# Nanobody design against the bacterial 5'-nucleotidase SurE

Target, bacterial 5'-nucleotidase SurE: MKIILTNDDGFDHPGIKALFKELHDKHEVFLIGPDQNRSGFSSAITFLTPLRHKKYADNIYSLNGTPVDCVKVARNMLCPFEPEIVVSGINPGPNLGSDAILSGTVGAALDGRNLKYPSIAVSVASFEINDFSFAAKFVAKVLDNLDNLEIENFQILNINVPDHNEFPNPEIKITKTFLNEEEGEKNLDVSDRKNLEDGFISISPIKIDMHSNSQQQVVADWAKNL

Starting nanobody, numbered sequentially rather than by an antibody scheme: QVQLQESGGGLVQAGGSLRLSCTTSGFTSSTKFISWFRQAPGEEREFVGAIAVISGATDYADSVEGRFTISRDNAKNTFYLQMNSLKTEDTAVYYCARWSNDLLVVNPDNPGYVWGQGTQVTVSS

Here is the predicted structure of the unmutated complex.
């Protein structure tokens, strides 16, 4: 595969290094990440403030921008190949439920939503983890099997991996990322949050669907009295 | 095809002013920024400033902030670089460049730039 590899923790963070180590022999990998930790910038992009990249190798760059800036600069300017997927991670700390839309890790993957394969955001359920090799190997296994996945366009996979020190042999659950937390609390059996807490690898397909087809006529009927 | 032509360069005394013009041709709907760069002899090309084509918002390099101003004419085909309080270190070939991405990357080796031919500015002491 032809991969853009990024994160929100910085281009030299152990999490992205574990992904690079695992993936670069089998795949064409272009690594670009923030020059410093950009946690809490969500899906932000940089307007009007100049961006500058720095080259460390032919396929390794930093950028003084957000994780989404990194993906856009790679796709439109720096990547020497046509990318097929964005892989964003590995984030120390989970990205679940309503928190997913605030995540730079998830935001970077969402910028790859129109590529050949569903782009991947990967996080580990520990803010204190220092060994990302388990999650990196899981991502490599996912990539090896993506040709068998027939998924609609504009999807990403949001992957949350339990701490392998607490759950050394986690099974996989296909989950839902509930932006409405009340709905997630009513559907615990498929909740990404609950299943990760129970020690499963949570894989949740996510899309952006901004238009509300069901409410268009409701709004039209209301507007008749304006 | 987009083409850019700079004009207005010349010789000026230190402390003086000069206005450069950048005339664009072709359809500009994909153009997000018009940027100015300069290159002194033996130096790398450096960012001077940019204007966002739709909003008119501007940003400048620290070395020229407060002295240089980028603007656009009413016909929207010409962009200006007004250079005031000129210094001898402002001596360079000045280039305008078209940038078609939403993100302004100022590395001059970035392949996304379309360059003009340049105009010489010489500031005498």
């Amino acid at each position: 595969m032809k991969i853009i590899l990024t994160n929100d923790d910085g281009f030299d963070h152990p999490g992205i290094k574990a992904l690079f180590k695992e993936l670069h022999d089998k795949h064409e990998v272009f690594l670009i990440g923030p020059d410093q930790n950009r946690s809490g910038f969500s899906s932000a992009i940089t307007f009007l403030t100049p961006l500058r990249h720095k080259k460390y190798a032919d396929n390794i760059y930093s950028l003084n921008g957000t994780p989404v800036d990194c993906v856009k600069v790679a796709r439109n300017m720096l990547c020497p190949f046509e990318p097929e997927i964005v892989v964003s991670g590995i984030n120390p700390g989970p990205n679940l439920g309503s928190d997913a839309i605030l995540s730079g890790t998830v935001g970077a993957a969402l910028d790859g939503r129109n590529l050949k394969y569903p782009s991947i955001a990967v996080s580990v359920a520990s803010f204190e983890i220092n060994d990302f090799s388990f999650a990196a190997k899981f991502v490599a296994k996912v990539l090896d099997n993506l040709d068998n996945l027939e998924i609609e366009n504009f999807q990403i996979l949001n992957i949350n991996v339990p701490d392998h020190n607490e759950f050394p042999n986690p099974e996989i659950k296909i989950t839902k990322t509930f932006l409405n937390e009340e709905e997630g609390e009513k559907n615990l059996d498929v909740s990404d949050r609950k299943n990760l807490e129970d020690g499963f690898i949570s894989i949740s397909p996510i899309k952006i669907d901004m238009h509300s087809n069901s409410q268009q006529q409701v709004v039209a009927d209301w507007a008749k009295n304006l | 095809q987009v083409q850019l032509q700079e004009s207005g360069g010349g010789l000026v005394q230190a402390g003086g002013s000069l206005r450069l013009s950048c005339t664009t041709s072709g359809f500009t709907s994909s153009t997000k920024f018009i940027s100015w760069f300069r290159q002194a002899p033996g130096e790398e090309r450096e960012f001077v400033g940019a204007i966002a084509v739709i909003s008119g918002a501007t940003d400048y390099a620290d070395s020229v902030e407060g002295r240089f101003t980028i603007s656009r004419d009413n016909a929207k085909n010409t962009f200006y670089l007004q250079m005031n309080s000129l210094k001898t270190e402002d001596t360079a070939v000045y280039y305008c460049a078209r940038w078609s991405n939403d993100l302004l990357v100022v590395n001059p080796d970035n392949p996304g730039y379309v360059w003009g031919q340049g105009t010489q500015v010489t500031v005498s002491s």

All structures and effects on binding described here were predicted by computation, and none was measured experimentally.

## 1. A57R

The first step replaced binder A57, a CDR2 residue resting against target L48, with arginine. The modelled interface improved, and A57R entered the running best. Arginine lay against the same leucine, so the contacts did not readily explain the gain, although its longer aliphatic stem may have covered more of that nonpolar side chain.

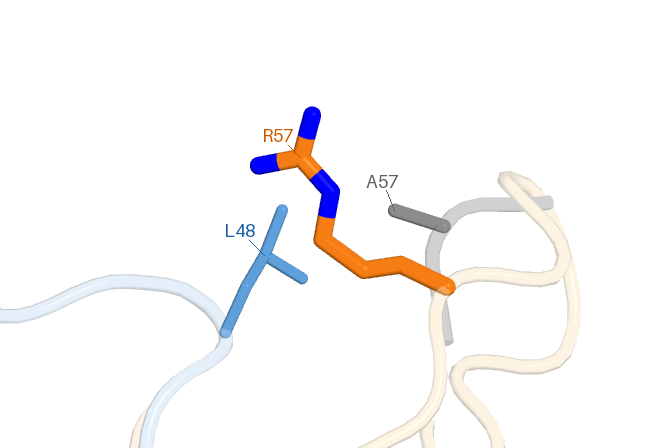
A57R beside target L48, with the old side chain in gray, the new one in orange and the target residue in blue. Throughout, dashed lines are the polar contacts of just the one model drawn; some don't hold up in repeat predictions, and the text doesn't count them.

## 2. D59M and V105W

Binder D59 in CDR2, which touched target P50, became methionine, while V105 in CDR3, which touched target V73 and M77, became tryptophan. Predicted affinity fell sharply, and neither replacement was kept. The nanobody could no longer be placed reliably on the target. Tryptophan may have been too large for the space beside the target helix, but its effect was not isolated.

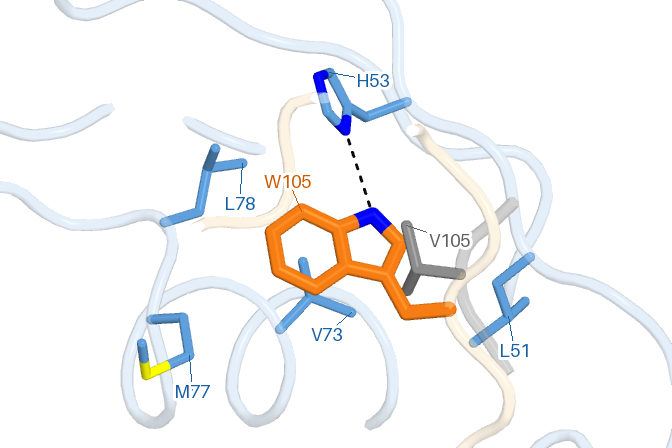
V105W with target L51, H53, V73, M77 and L78.

## 3. N101S and L103I

N101S and L103I were made together in CDR3, where N101 had contacted target M77 and L103 had lain against target L51 and K72. The variant was predicted to bind far worse and was discarded. No dependable model of the complex emerged. Shortening one side chain or moving the branch point of the other could have disturbed the loop's fit.

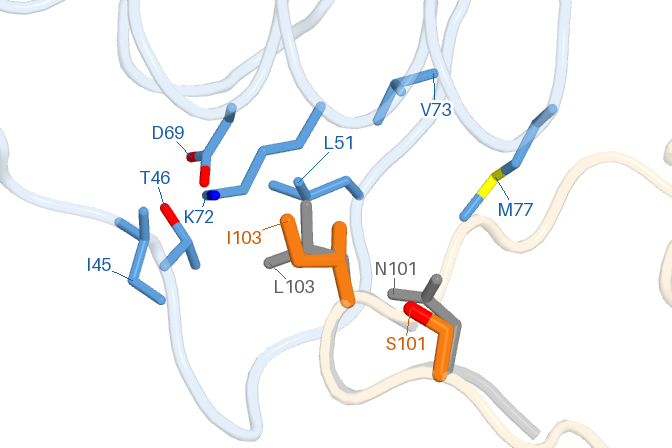
L103I and N101S with target residues including L51, D69, K72 and M77.

## 4. D59A

Binder D59, the CDR2 aspartate against target P50, was replaced by alanine. This was predicted to strengthen binding, and D59A joined A57R in the running best. Alanine only grazed target L48 and P50. The benefit probably came from removing a carboxylate, which is costly to strip of water, from beside a nonpolar patch.

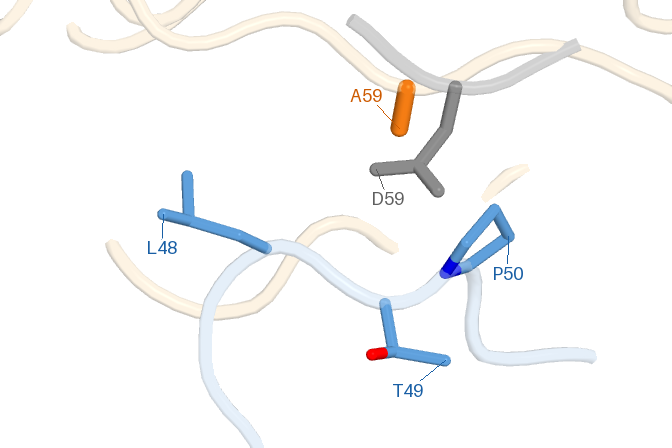
D59A with target L48, T49 and P50.

## 5. N107D

Binder N107 in CDR3 sat against target R52 and H53 and formed a hydrogen bond to the H53 backbone. When it became aspartate, the modelled interface deteriorated, so asparagine stayed. Aspartate preserved those contacts and added a hydrogen bond to H53, leaving the loss without an obvious cause. Partly burying a charge may have cost more than the bond returned.

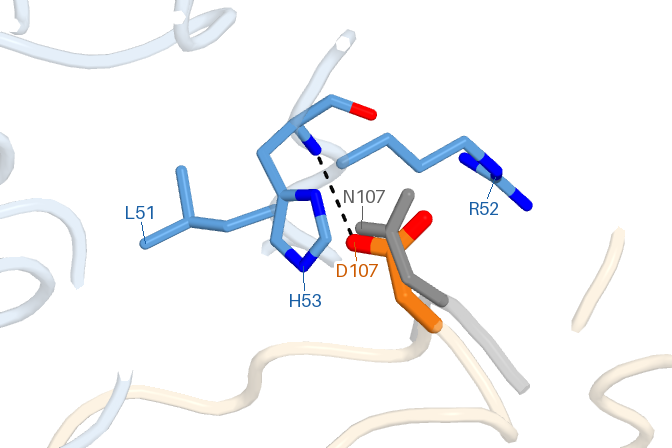
N107D with target L51, R52 and H53.

## 6. R57F and V105M

This step combined R57F in CDR2 with V105M in CDR3, whose existing residues touched target L48 and M77, respectively. Predicted affinity fell, and the running best was unchanged. Phenylalanine still met L48, while methionine reached target L51, R52, H53 and V73 as well as M77. That wider reach may have reflected crowding, though losing the arginine could equally have been responsible.

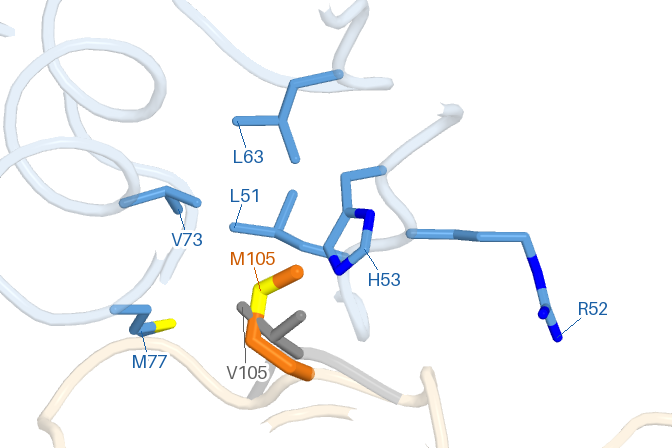
V105M with target L51, R52, H53, L63, V73 and M77.

## 7. L104Y

Tyrosine replaced binder L104, a CDR3 residue that lay against target P50 and shared a backbone hydrogen bond with target L51. The replacement was predicted to weaken binding greatly and was dropped. The bound arrangement became too uncertain to assign contacts. A rigid ring tipped with a hydroxyl may have been hard to accommodate where the two backbones met.

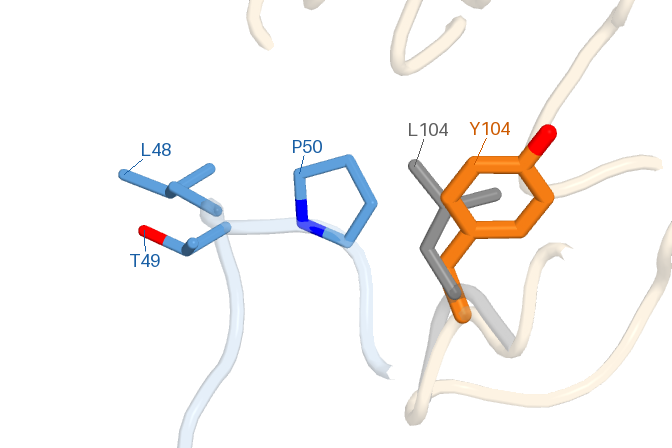
L104Y with target L48, T49 and P50.

## 8. Y113L

Binder Y113, late in CDR3 and without a consistent target contact, was changed to leucine. Predicted affinity was essentially unchanged, and the running best kept tyrosine. Leucine likewise made no lasting contact, suggesting that this position lay outside the interface and did not require an aromatic ring.

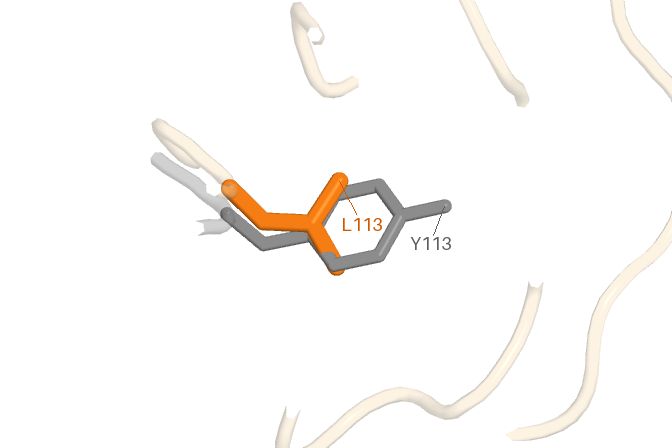
Y113L, with no target residue near enough to be drawn.

## 9. N110Y

Binder N110 in CDR3, which only brushed target H53 and M77, became tyrosine. The design was predicted to bind worse and was set aside. Tyrosine formed a hydrogen bond to H53 and pressed against target H53, M77 and L78. These added contacts did not explain the decline, but accommodating the ring may have strained the loop.

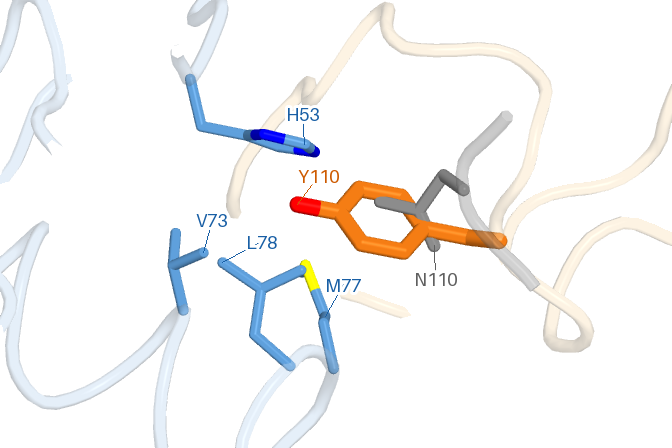
N110Y with target H53, V73, M77 and L78.

## 10. N110W

The same binder asparagine, at the fringe of target H53 and M77, was next replaced by tryptophan. The modelled interface deteriorated relative to the running best, and N110 was retained. Tryptophan settled against M77 alone. Together with the tyrosine result, this suggested that a small polar residue suited this edge better than an aromatic one.

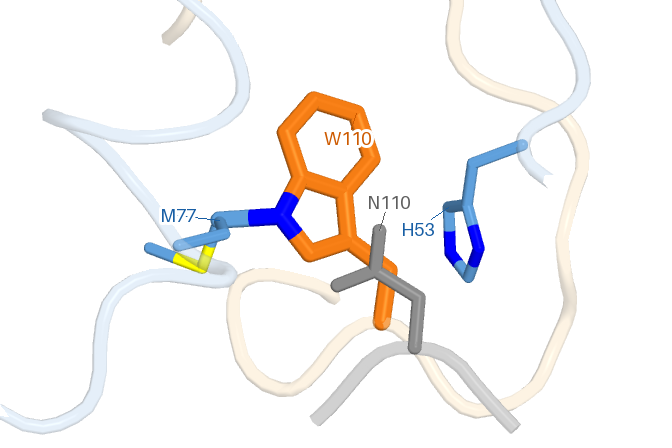
N110W with target H53 and M77.

## 11. L103W and N110V

The CDR3 replacements L103W and N110V were tested together. L103 had contacted target L51, D69 and K72, whereas N110 had lightly touched target H53 and M77. Predicted affinity fell, and both were discarded. Tryptophan kept L51 and K72 but lost D69, the new valine skimmed H53, M77 and L78, and binder V105 gained target V73. Either a poorer fit at position 103 or lost polarity at 110 could have been the cause.

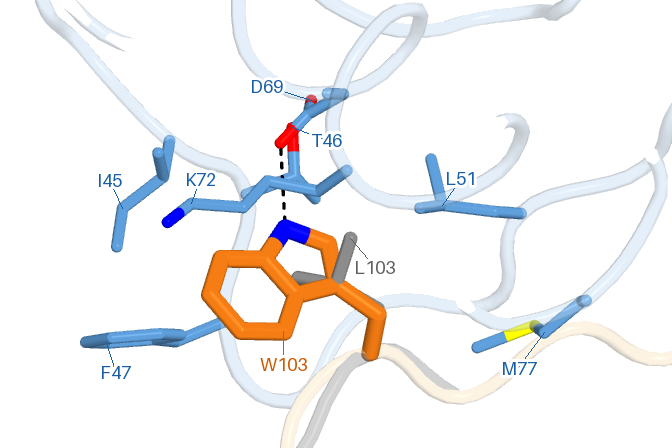
L103W with target residues including I45, L51, D69 and K72.

## 12. V106W

Tryptophan was substituted for binder V106, which rested on target P50 and R52 and linked the CDR3 backbone to that of target L51 by hydrogen bonding. The variant was predicted to bind much worse, so valine remained. No trustworthy binding geometry was found. The large indole probably could not fit while the backbones stayed close enough to pair.

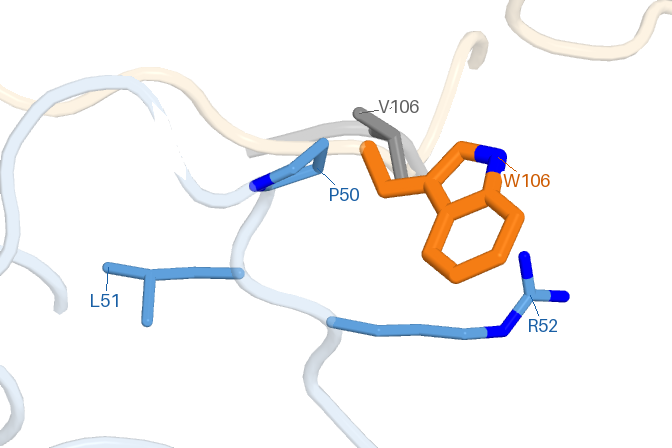
V106W with target P50, L51 and R52.

## 13. N101S and N107D

This step paired N101S with N107D in CDR3. N101 had touched target M77, and N107 had engaged target R52 and H53, including the H53 backbone. The modelled interface deteriorated severely, and the pair was rejected. Serine only glanced off target N76 and M77, while aspartate made the same contacts as in step 5. Because N107D alone had cost less, N101S likely added to the damage, perhaps by leaving the loop less well supported.

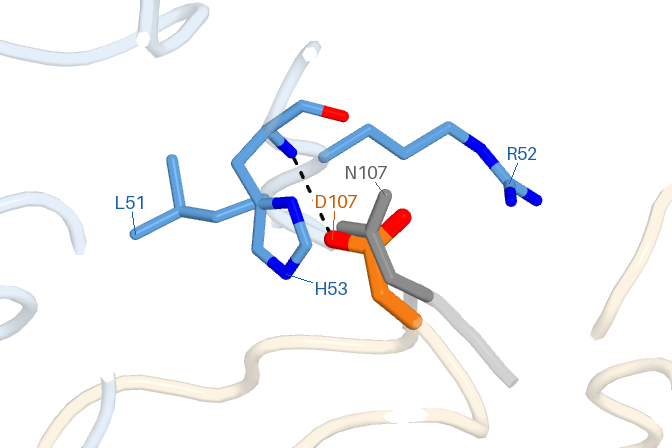
N107D with target L51, R52 and H53.

## 14. D109N

Binder D109, a CDR3 residue in marginal contact with target H53, was exchanged for asparagine. The design was predicted to bind about as well as the running best, which kept aspartate. Asparagine's contact with H53 was similarly faint, implying that the negative charge mattered little in this setting.

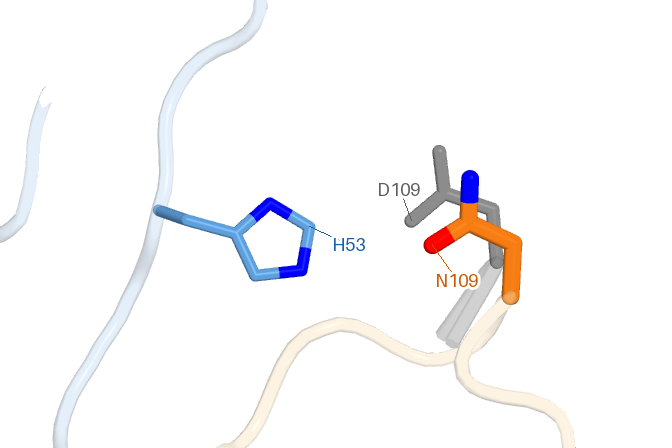
D109N with target H53.

## 15. N107Y

Tyrosine took the place of binder N107, which had lain along target R52 and H53 and hydrogen-bonded to the H53 backbone. Predicted affinity fell steeply, and the replacement was not carried forward. The complex could not be modelled with confidence. Since aspartate had also been unfavorable, this site appeared to prefer a compact, neutral hydrogen-bonding group.

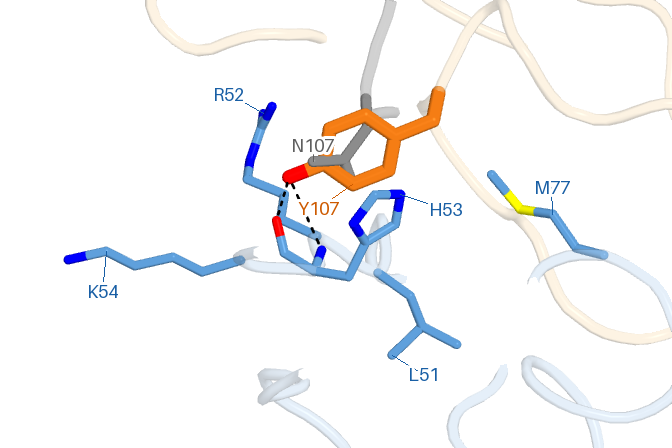
N107Y with target L51, R52, H53, K54 and M77.

## 16. N101F and L104F

Phenylalanine replaced both binder N101, which touched target M77, and binder L104, which touched target P50 and paired with the L51 backbone. The combination was predicted to weaken binding substantially and was dropped. F101 met target K72 and N76 instead of M77, F104 preserved the leucine's contacts, and binder L103 gained target I45. The shift at position 101 was a plausible cause, but a penalty for the ring at 104 could not be excluded.

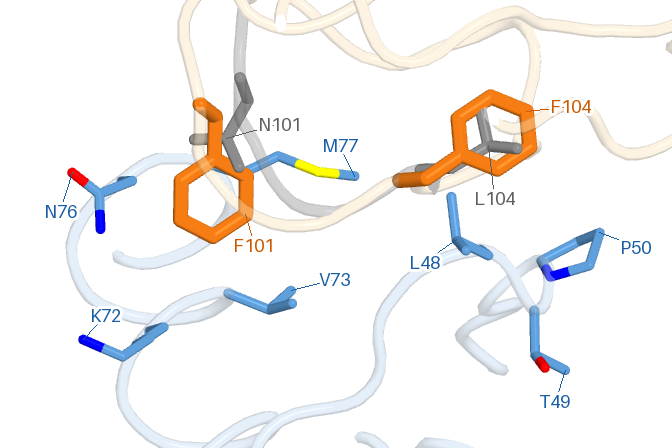
L104F and N101F with target residues including P50, K72, N76 and M77.

## 17. L104M and Y113L

L104M was combined with Y113L in CDR3. L104 had contacted target P50 and the L51 backbone, while Y113 had no persistent partner. Predicted affinity rose, and both replacements entered the running best. Methionine kept the leucine's interactions and also reached target L48, whereas L113 remained unengaged.

Elsewhere, binder F33 gained target F47, binder F37 gained target P50, and binder L103 gained target I45. Binder R57 lost target L48, and binder W99 and N101 lost target M77. Because Y113L alone had been neutral, L104M probably supplied the benefit, its flexible, unbranched chain perhaps letting the nanobody settle toward the target loop.

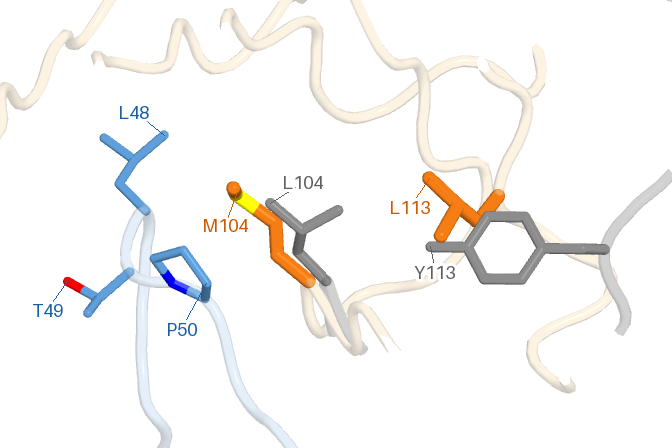
L104M and Y113L with target L48, T49 and P50.

## The final design

The best design overall came from step 17 and carried A57R, D59A, L104M and Y113L. It was predicted to bind far better than the starting nanobody, and its interface was modelled with confidence.

Final sequence: QVQLQESGGGLVQAGGSLRLSCTTSGFTSSTKFISWFRQAPGEEREFVGAIAVISGRTAYADSVEGRFTISRDNAKNTFYLQMNSLKTEDTAVYYCARWSNDLMVVNPDNPGLVWGQGTQVTVSS

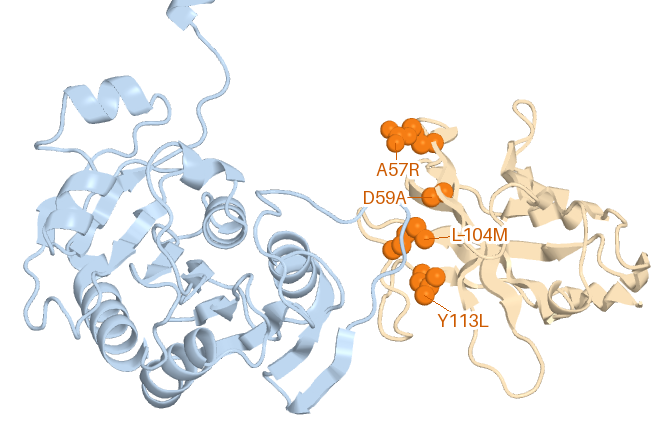
The whole final complex, with the target in pale blue, the binder in pale orange and the side chains that differ from the start as orange spheres.

## What the predictions favored

The predictions favored a CDR3 whose backbone paired with target L51 through binder positions 104 and 106. Flexible, nonpolar methionine suited 104, against target L48 and P50, and compact valine suited 106, against target P50 and R52. Binder L103 bridged the target loop and the helix bearing D69 and K72, binder V105 met target M77, and the neutral binder N107 hydrogen-bonded to the target H53 backbone.

The exposed nonpolar target residues F47, L48 and P50 were covered by binder F33, A52, R57 and A59, along with framework F37 and F47. Here the models preferred arginine to alanine at 57, and small, uncharged alanine to aspartate at 59.

The main thing to avoid was new aromatic bulk in CDR3. It lowered predicted affinity on its own at binder positions 104, 106, 107 and 110, and as part of paired replacements at 101, 103 and 105. The predictions also disfavored aspartate at 107 and supported keeping asparagine at 110 and, less directly, at 101. Extra contacts often accompanied weaker predicted binding, so the favored side chains were those that appeared to fit around the backbone pairing without crowding it.